The nanobody covered a largely helical surface of an Actinomycetes YCII-related domain-containing protein, where charged and hydrophobic side chains lay close together beside a loop and a strand. All structures and effects described here came from computational prediction, and none was checked by experiment.

Target sequence: MTARFAYFYLMGADTARIRSSARAHAEHWRTLALADYLGGPFGDRSGGLITFRADDVRDAERMVASDPFFLEGLLDSWTLKEWAVDGAPG

Starting nanobody, the first baseline: QVKLEESGGGSVQTGGSLRLTCAASGRTSSIYAVGWFRQAPGKEREFVSGIFLDPGSPGYADSVKGRFTISRDNAKNTVDLQMNSLKPEDTAIYYCAAMLRLSDIYRAENYDYWGQGTQVTVSS

Co-folded model of the target and the binder:
Amino acid sequence: MTARFAYFYLMGADTARIRSSARAHAEHWRTLALADYLGGPFGDRSGGLITFRADDVRDAERMVASDPFFLEGLLDSWTLKEWAVDGAPG
Amino acid sequence: QVKLEESGGGSVQTGGSLRLTCAASGRTSSIYAVGWFRQAPGKEREFVSGIFLDPGSPGYADSVKGRFTISRDNAKNTVDLQMNSLKPEDTAIYYCAAMLRLSDIYRAENYDYWGQGTQVTVSS
């Protein structure tokens, strides 16, 4: 059985590098084709939330470490947590 | 405990190449990333390059992109920095460092263990 993860991130100040990396960021998560995937930027574009299933925390960490936003140091802050969804439909 | 030992430093002329190696021992399974930093006399320590050991994702300072290549060998617990097209401004003591929690590879404060450093000198 896989586990659910939530990856919350806030963008830093380097707007030019963020803009130039945004397509690669989106492509990274799209090509992973993760189960139960829901992700995208916040409405004010200050950051984003990505939720998904992965085998374990190290697997989720590998996915984050390969994300262009994370790898290029473009984030102000980030959190990755296993997420026990309460009351979710099956 | 993690121990780090740098090797491969030395003197070279402008345009030359050197290969640095960071050998890790101890609880190496705890390492998320290895970074290279450098410090020239009278200057602050600065980030050079870093690599997440799994999946092997590298990052570079703008000043070294295209000239330096970082690579890792997880079986040998080593991380190498291949430095090509060296310039006098690359002269510094180079330190490797190990990160034990997933974090931003660019900030020295995110690294938990440090090597003793190896001197790189690039002459005109």

Numbering is sequential along each chain rather than by an antibody scheme. Replaced residues are always the nanobody's, and the partners they touch are the target's.

D104K reversed the charge of Asp104, a CDR3 residue that only grazed Phe70 and Gly73. Predicted affinity decreased sharply. The mutant could not be placed reliably on the target, a result that such faint contacts did not explain.

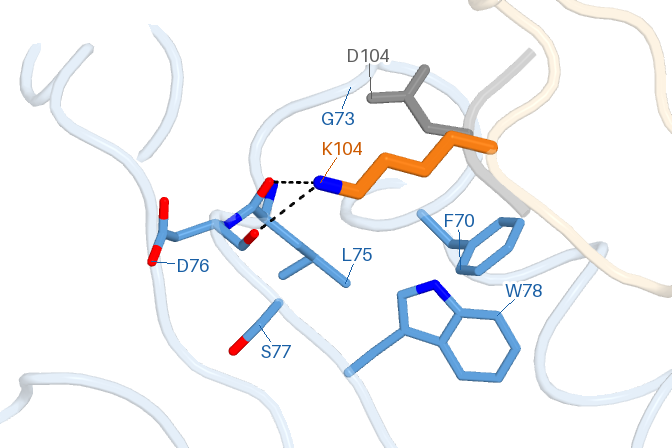
D104K near Phe70, Gly73 and Trp78, with the old side chain gray, the new one orange and target residues blue. The close-ups each come from a single predicted structure, whose polar contacts are dashed; some don't hold up in repeat predictions, and the text doesn't count them.

S103N/Y106H altered two CDR3 residues. Ser103 had brushed Phe70 and Trp78, while Tyr106 had rested against Glu72 and Gly73 and hydrogen-bonded to the Leu71 backbone. The pair was predicted to be strongly beneficial and became the baseline. Asn103 remained peripheral, and His106 kept only the Glu72 contact. Elsewhere, the nanobody's Lys65 gained a salt bridge to Glu72 and its Leu102 reached Ala65. The interface may have settled more favorably, but neither replacement could be credited alone.

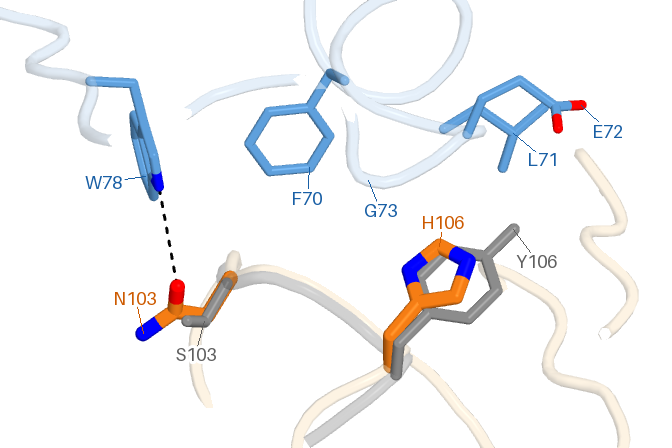
S103N/Y106H with Phe70, Leu71, Glu72, Gly73 and Trp78.

F52W/D104T enlarged Phe52, which lay in CDR2 against Ala65, Phe70 and Leu71, and replaced the lightly touching Asp104. This mutant was far inferior by the score. It yielded no dependable complex, so crowding by tryptophan and loss of the aspartate both remained possible causes.

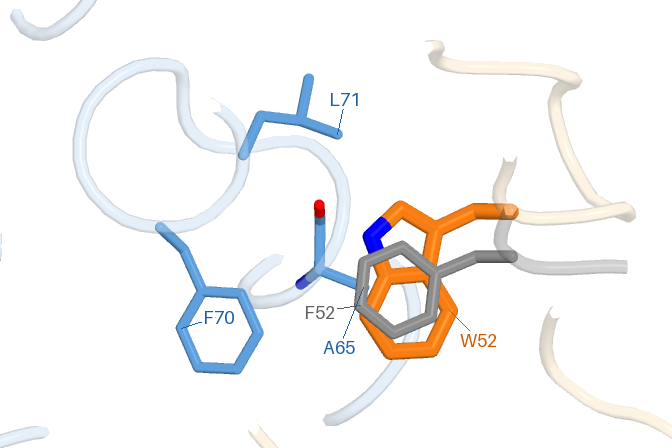
F52W beside Ala65, Phe70 and Leu71.

D54Q removed the charge of CDR2 Asp54, which leaned on the helical Arg62 and formed a salt bridge with it. The replacement was predicted to be strongly deleterious. Glutamine still touched Arg62, but the salt bridge was gone, suggesting that contact could not substitute for charge pairing.

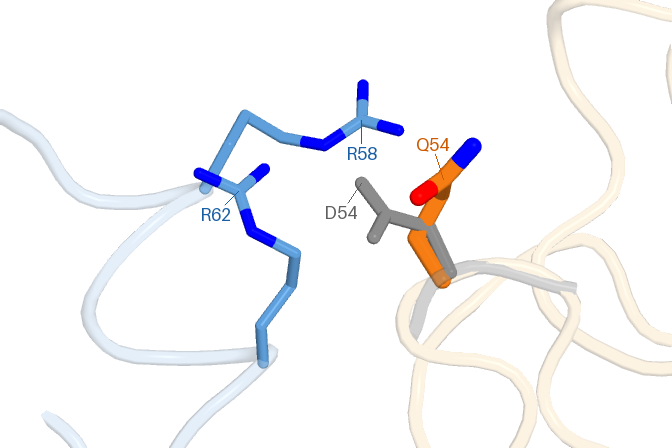
D54Q near Arg58 and Arg62.

D54T put a shorter, branched side chain in place of the same Arg62 partner. Predicted affinity fell steeply. Threonine also kept the contact without the bridge, which pointed to the missing carboxylate more than to side-chain length.

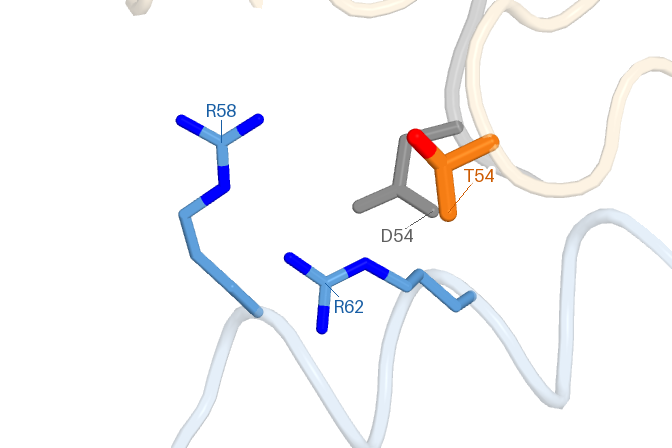
D54T near Arg58 and Arg62.

H106L replaced the histidine resting against Glu72 with an aliphatic residue. The mutant was inferior by the score. Leucine touched both Glu72 and Gly73, but a nonpolar side chain probably suited this acidic spot and its backbone groups less well.

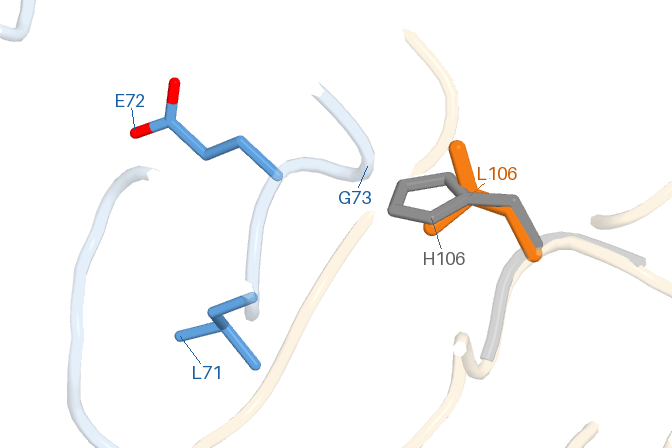
H106L beside Leu71, Glu72 and Gly73.

P55E introduced an acid at CDR2 Pro55, which sat against Arg62. Predicted affinity decreased. Glutamate touched Arg62 without forming a salt bridge. The nanobody's Asp54 gained a bridge to Arg58, but its Ser57 lost a hydrogen bond to Ser66, perhaps because the loop shifted without proline's constraint.

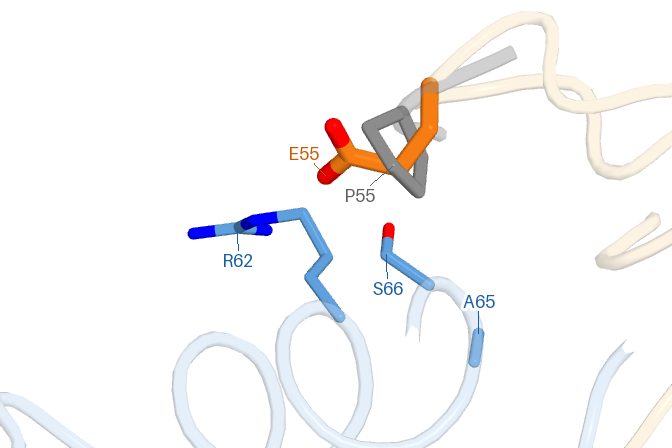
P55E with Arg62, Ala65 and Ser66.

Y32W exchanged aromatics at CDR1 Tyr32, which contacted and hydrogen-bonded to both Arg58 and Glu61. The replacement was predicted to be neutral and was not kept. Tryptophan lost the hydrogen bonds but extended its contacts to Arg62, while the nanobody's Asp54 gained a bridge to Arg58. These changes may have offset one another.

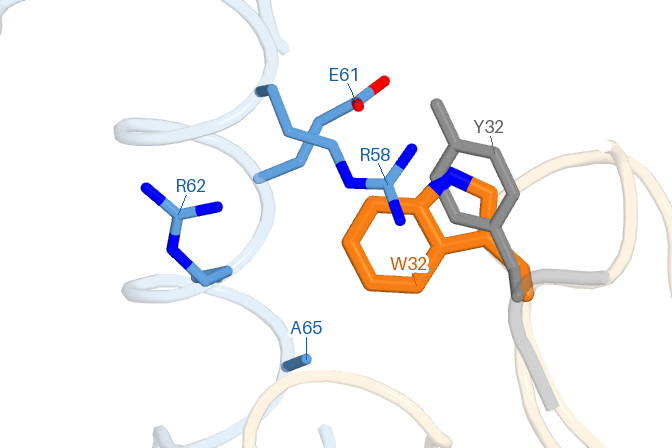
Y32W with Arg58, Glu61, Arg62 and Ala65.

P55T/S57A changed the proline against Arg62 along with CDR2 Ser57, which touched Leu71 and hydrogen-bonded to Ser66. Together they were predicted to be deleterious. Thr55 and Ala57 still met Arg62 and Leu71, respectively, but the hydrogen bond disappeared. Either that loss or a looser loop could have been responsible.

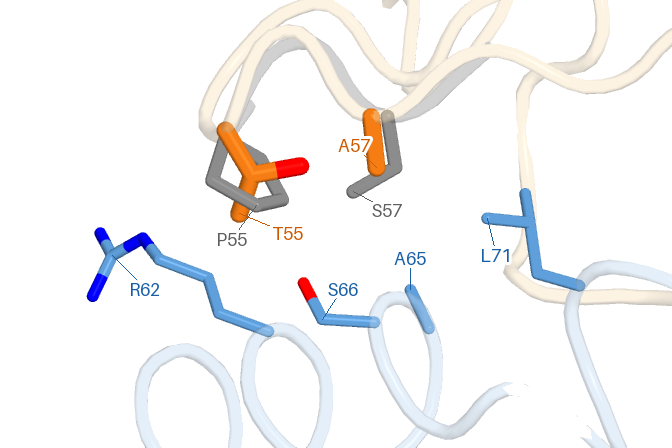
P55T/S57A with Arg62, Ala65, Ser66 and Leu71.

Y32D placed a small acid where Tyr32 had engaged Arg58 and Glu61. Predicted affinity went down. Aspartate lost those interactions and sat near the like-charged Glu61, and the nanobody's Leu102 slipped off Ala65. Repulsion and the missing ring probably both contributed, given that tryptophan had been tolerated.

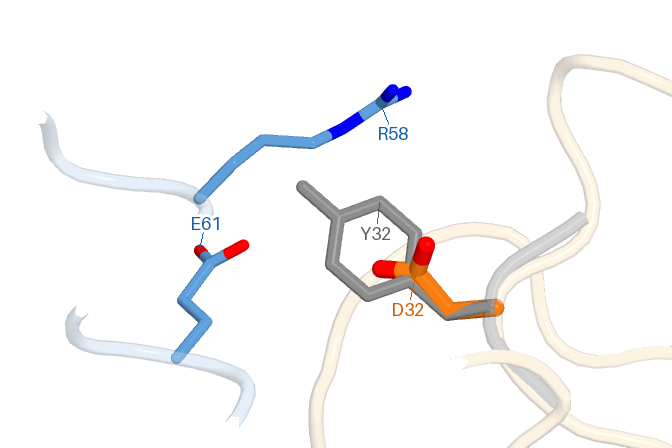
Y32D beside Arg58 and Glu61.

F52Q substituted a polar amide for the ring lying against Ala65, Phe70 and Leu71. The score ranked this mutant far inferior. Glutamine touched Ala65 and hydrogen-bonded to its backbone but reached neither Phe70 nor Leu71, and the nanobody's Ser57 lost its bond to Ser66. A new hydrogen bond apparently could not repay the lost hydrophobic contact.

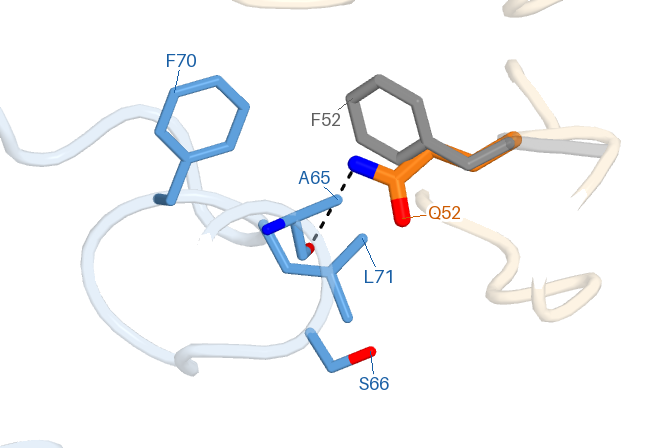
F52Q with Ala65, Ser66, Phe70 and Leu71.

P55G removed the proline ring next to Arg62. A large decrease in affinity was predicted. No trustworthy binding arrangement emerged. Glycine allows much more backbone freedom, so the result fitted the idea that proline held CDR2 in shape.

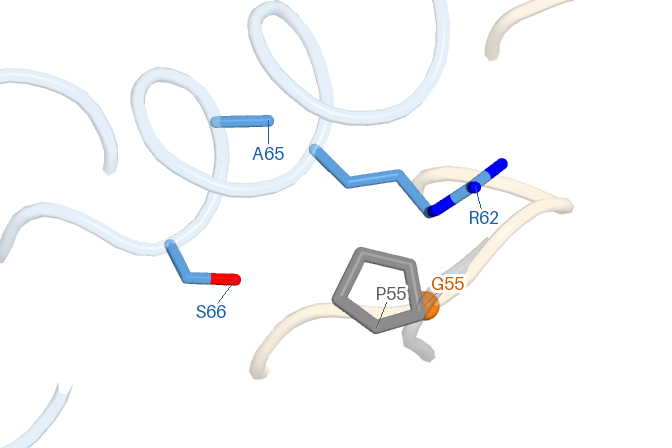
P55G near Arg62, Ala65 and Ser66.

L102F enlarged CDR3 Leu102, which nestled among Glu61, Val64, Ala65, Phe70 and Trp78. The replacement was predicted to be beneficial and joined the baseline. Phenylalanine kept the same partners, probably filling this mostly hydrophobic, partly aromatic site more fully. The nanobody's His106 gained a hydrogen bond to the Leu71 backbone and its Asp62 moved against Arg17, although its Tyr32 no longer leaned on Glu61 and its Lys65 lost the Glu72 bridge.

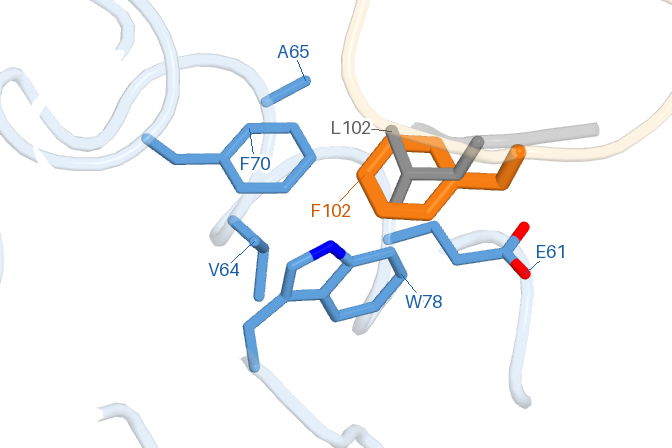
L102F among Glu61, Val64, Ala65, Phe70 and Trp78.

P58A replaced the nanobody's Pro58, a CDR2 residue that only skimmed Leu71. Predicted affinity increased, and the mutant became the baseline. Alanine was just as peripheral, but the nanobody's Pro55 now reached Ala65, while its Ser57 lost the Ser66 hydrogen bond. The benefit was probably indirect, through a small adjustment of the loop.

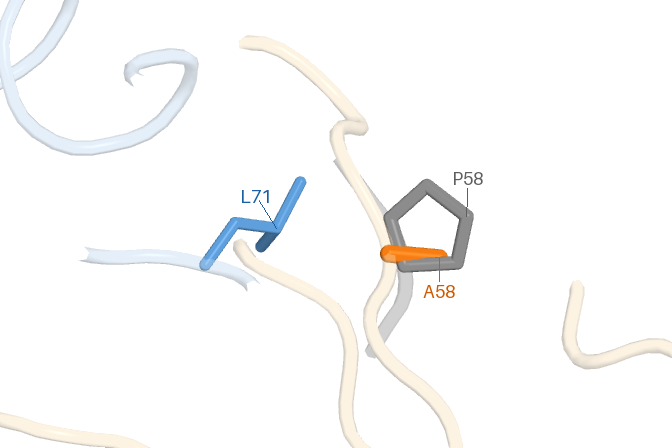
P58A beside Leu71.

P55L/I105Q replaced Pro55, now against Arg62 and Ala65, and CDR3 Ile105, which grazed Leu71. The combination was predicted to be severely deleterious. The complex could not be modelled with confidence. This agreed with the other Pro55 mutants, although the share of I105Q was unknown.

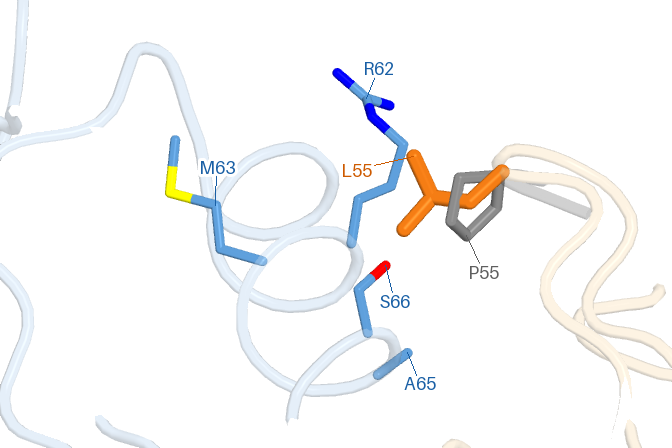
P55L with Arg62, Met63, Ala65 and Ser66.

F102K/N103L put a charge in place of Phe102, in the site around Val64, Phe70 and Trp78, and a leucine in place of Asn103, which by then rested on Trp78. Predicted affinity dropped greatly. No reliable placement was found. Burying lysine among hydrophobic residues was a plausible cause, but it was not tested separately.

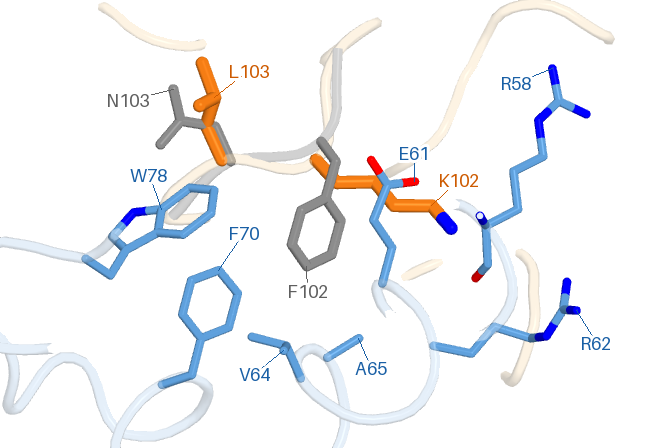
F102K/N103L laid onto the earlier design's pose, with Glu61, Val64, Phe70 and Trp78.

D54Y/H106N replaced the aspartate paired with Arg62 and the histidine that now lay along Leu71, Glu72 and Gly73, hydrogen-bonding to the Leu71 and Gly73 backbones. The mutant was inferior by the score. Tyr54 touched Arg62 without a salt bridge, and Asn106 kept only the Leu71 bond and the Gly73 contact. The nanobody's Tyr32 gained a hydrogen bond to Glu61, but its Pro55 left Ala65. Losses at either replaced position could have accounted for the decrease.

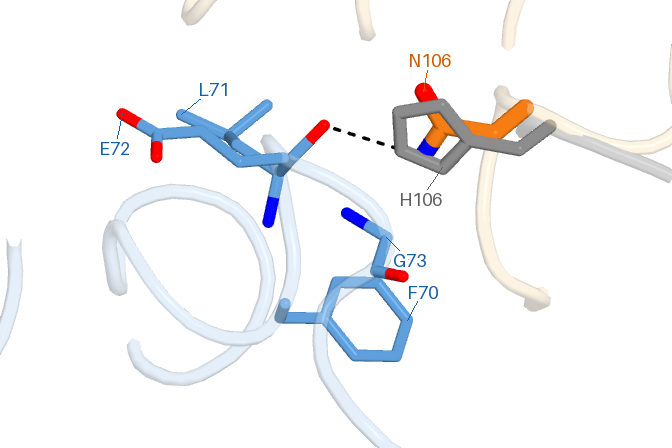
H106N with Phe70, Leu71, Glu72 and Gly73.

The best design carried P58A/L102F/S103N/Y106H. It was far superior to the start by the score, and its interface was predicted with confidence.

Final sequence: QVKLEESGGGSVQTGGSLRLTCAASGRTSSIYAVGWFRQAPGKEREFVSGIFLDPGSAGYADSVKGRFTISRDNAKNTVDLQMNSLKPEDTAIYYCAAMLRFNDIHRAENYDYWGQGTQVTVSS

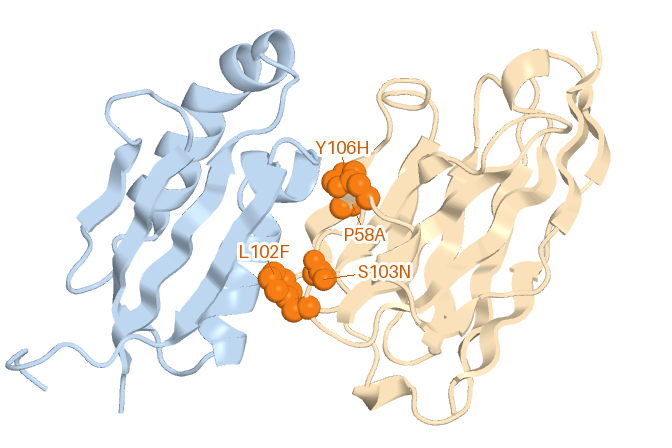
The final complex, with the target pale blue, the nanobody pale orange and side chains that differ from the start as orange spheres.

Overall, the predictions favored two phenylalanines on the target's hydrophobic patch: Phe52 against Ala65, Phe70 and Leu71, and Phe102 among Val64, Phe70 and Trp78. Beside them, they favored Asp54 paired with the target's Arg62, a rigid Pro55, and alanine over proline at nanobody position 58. His106, introduced together with Asn103, suited the target's Leu71 to Gly73 stretch better than leucine did. Nanobody position 32 accepted either tyrosine or tryptophan. In the final model, framework residues Asp62 and Lys65 also formed salt bridges to the target's Arg17 and Glu72, respectively, but neither was varied.

The predictions argued against neutral residues at nanobody position 54, any tested replacement of Pro55, and an acid facing the target's Glu61. They also disfavored polar or charged residues on the hydrophobic patch, and lysine in place of Asp104, even though that aspartate made little direct contact.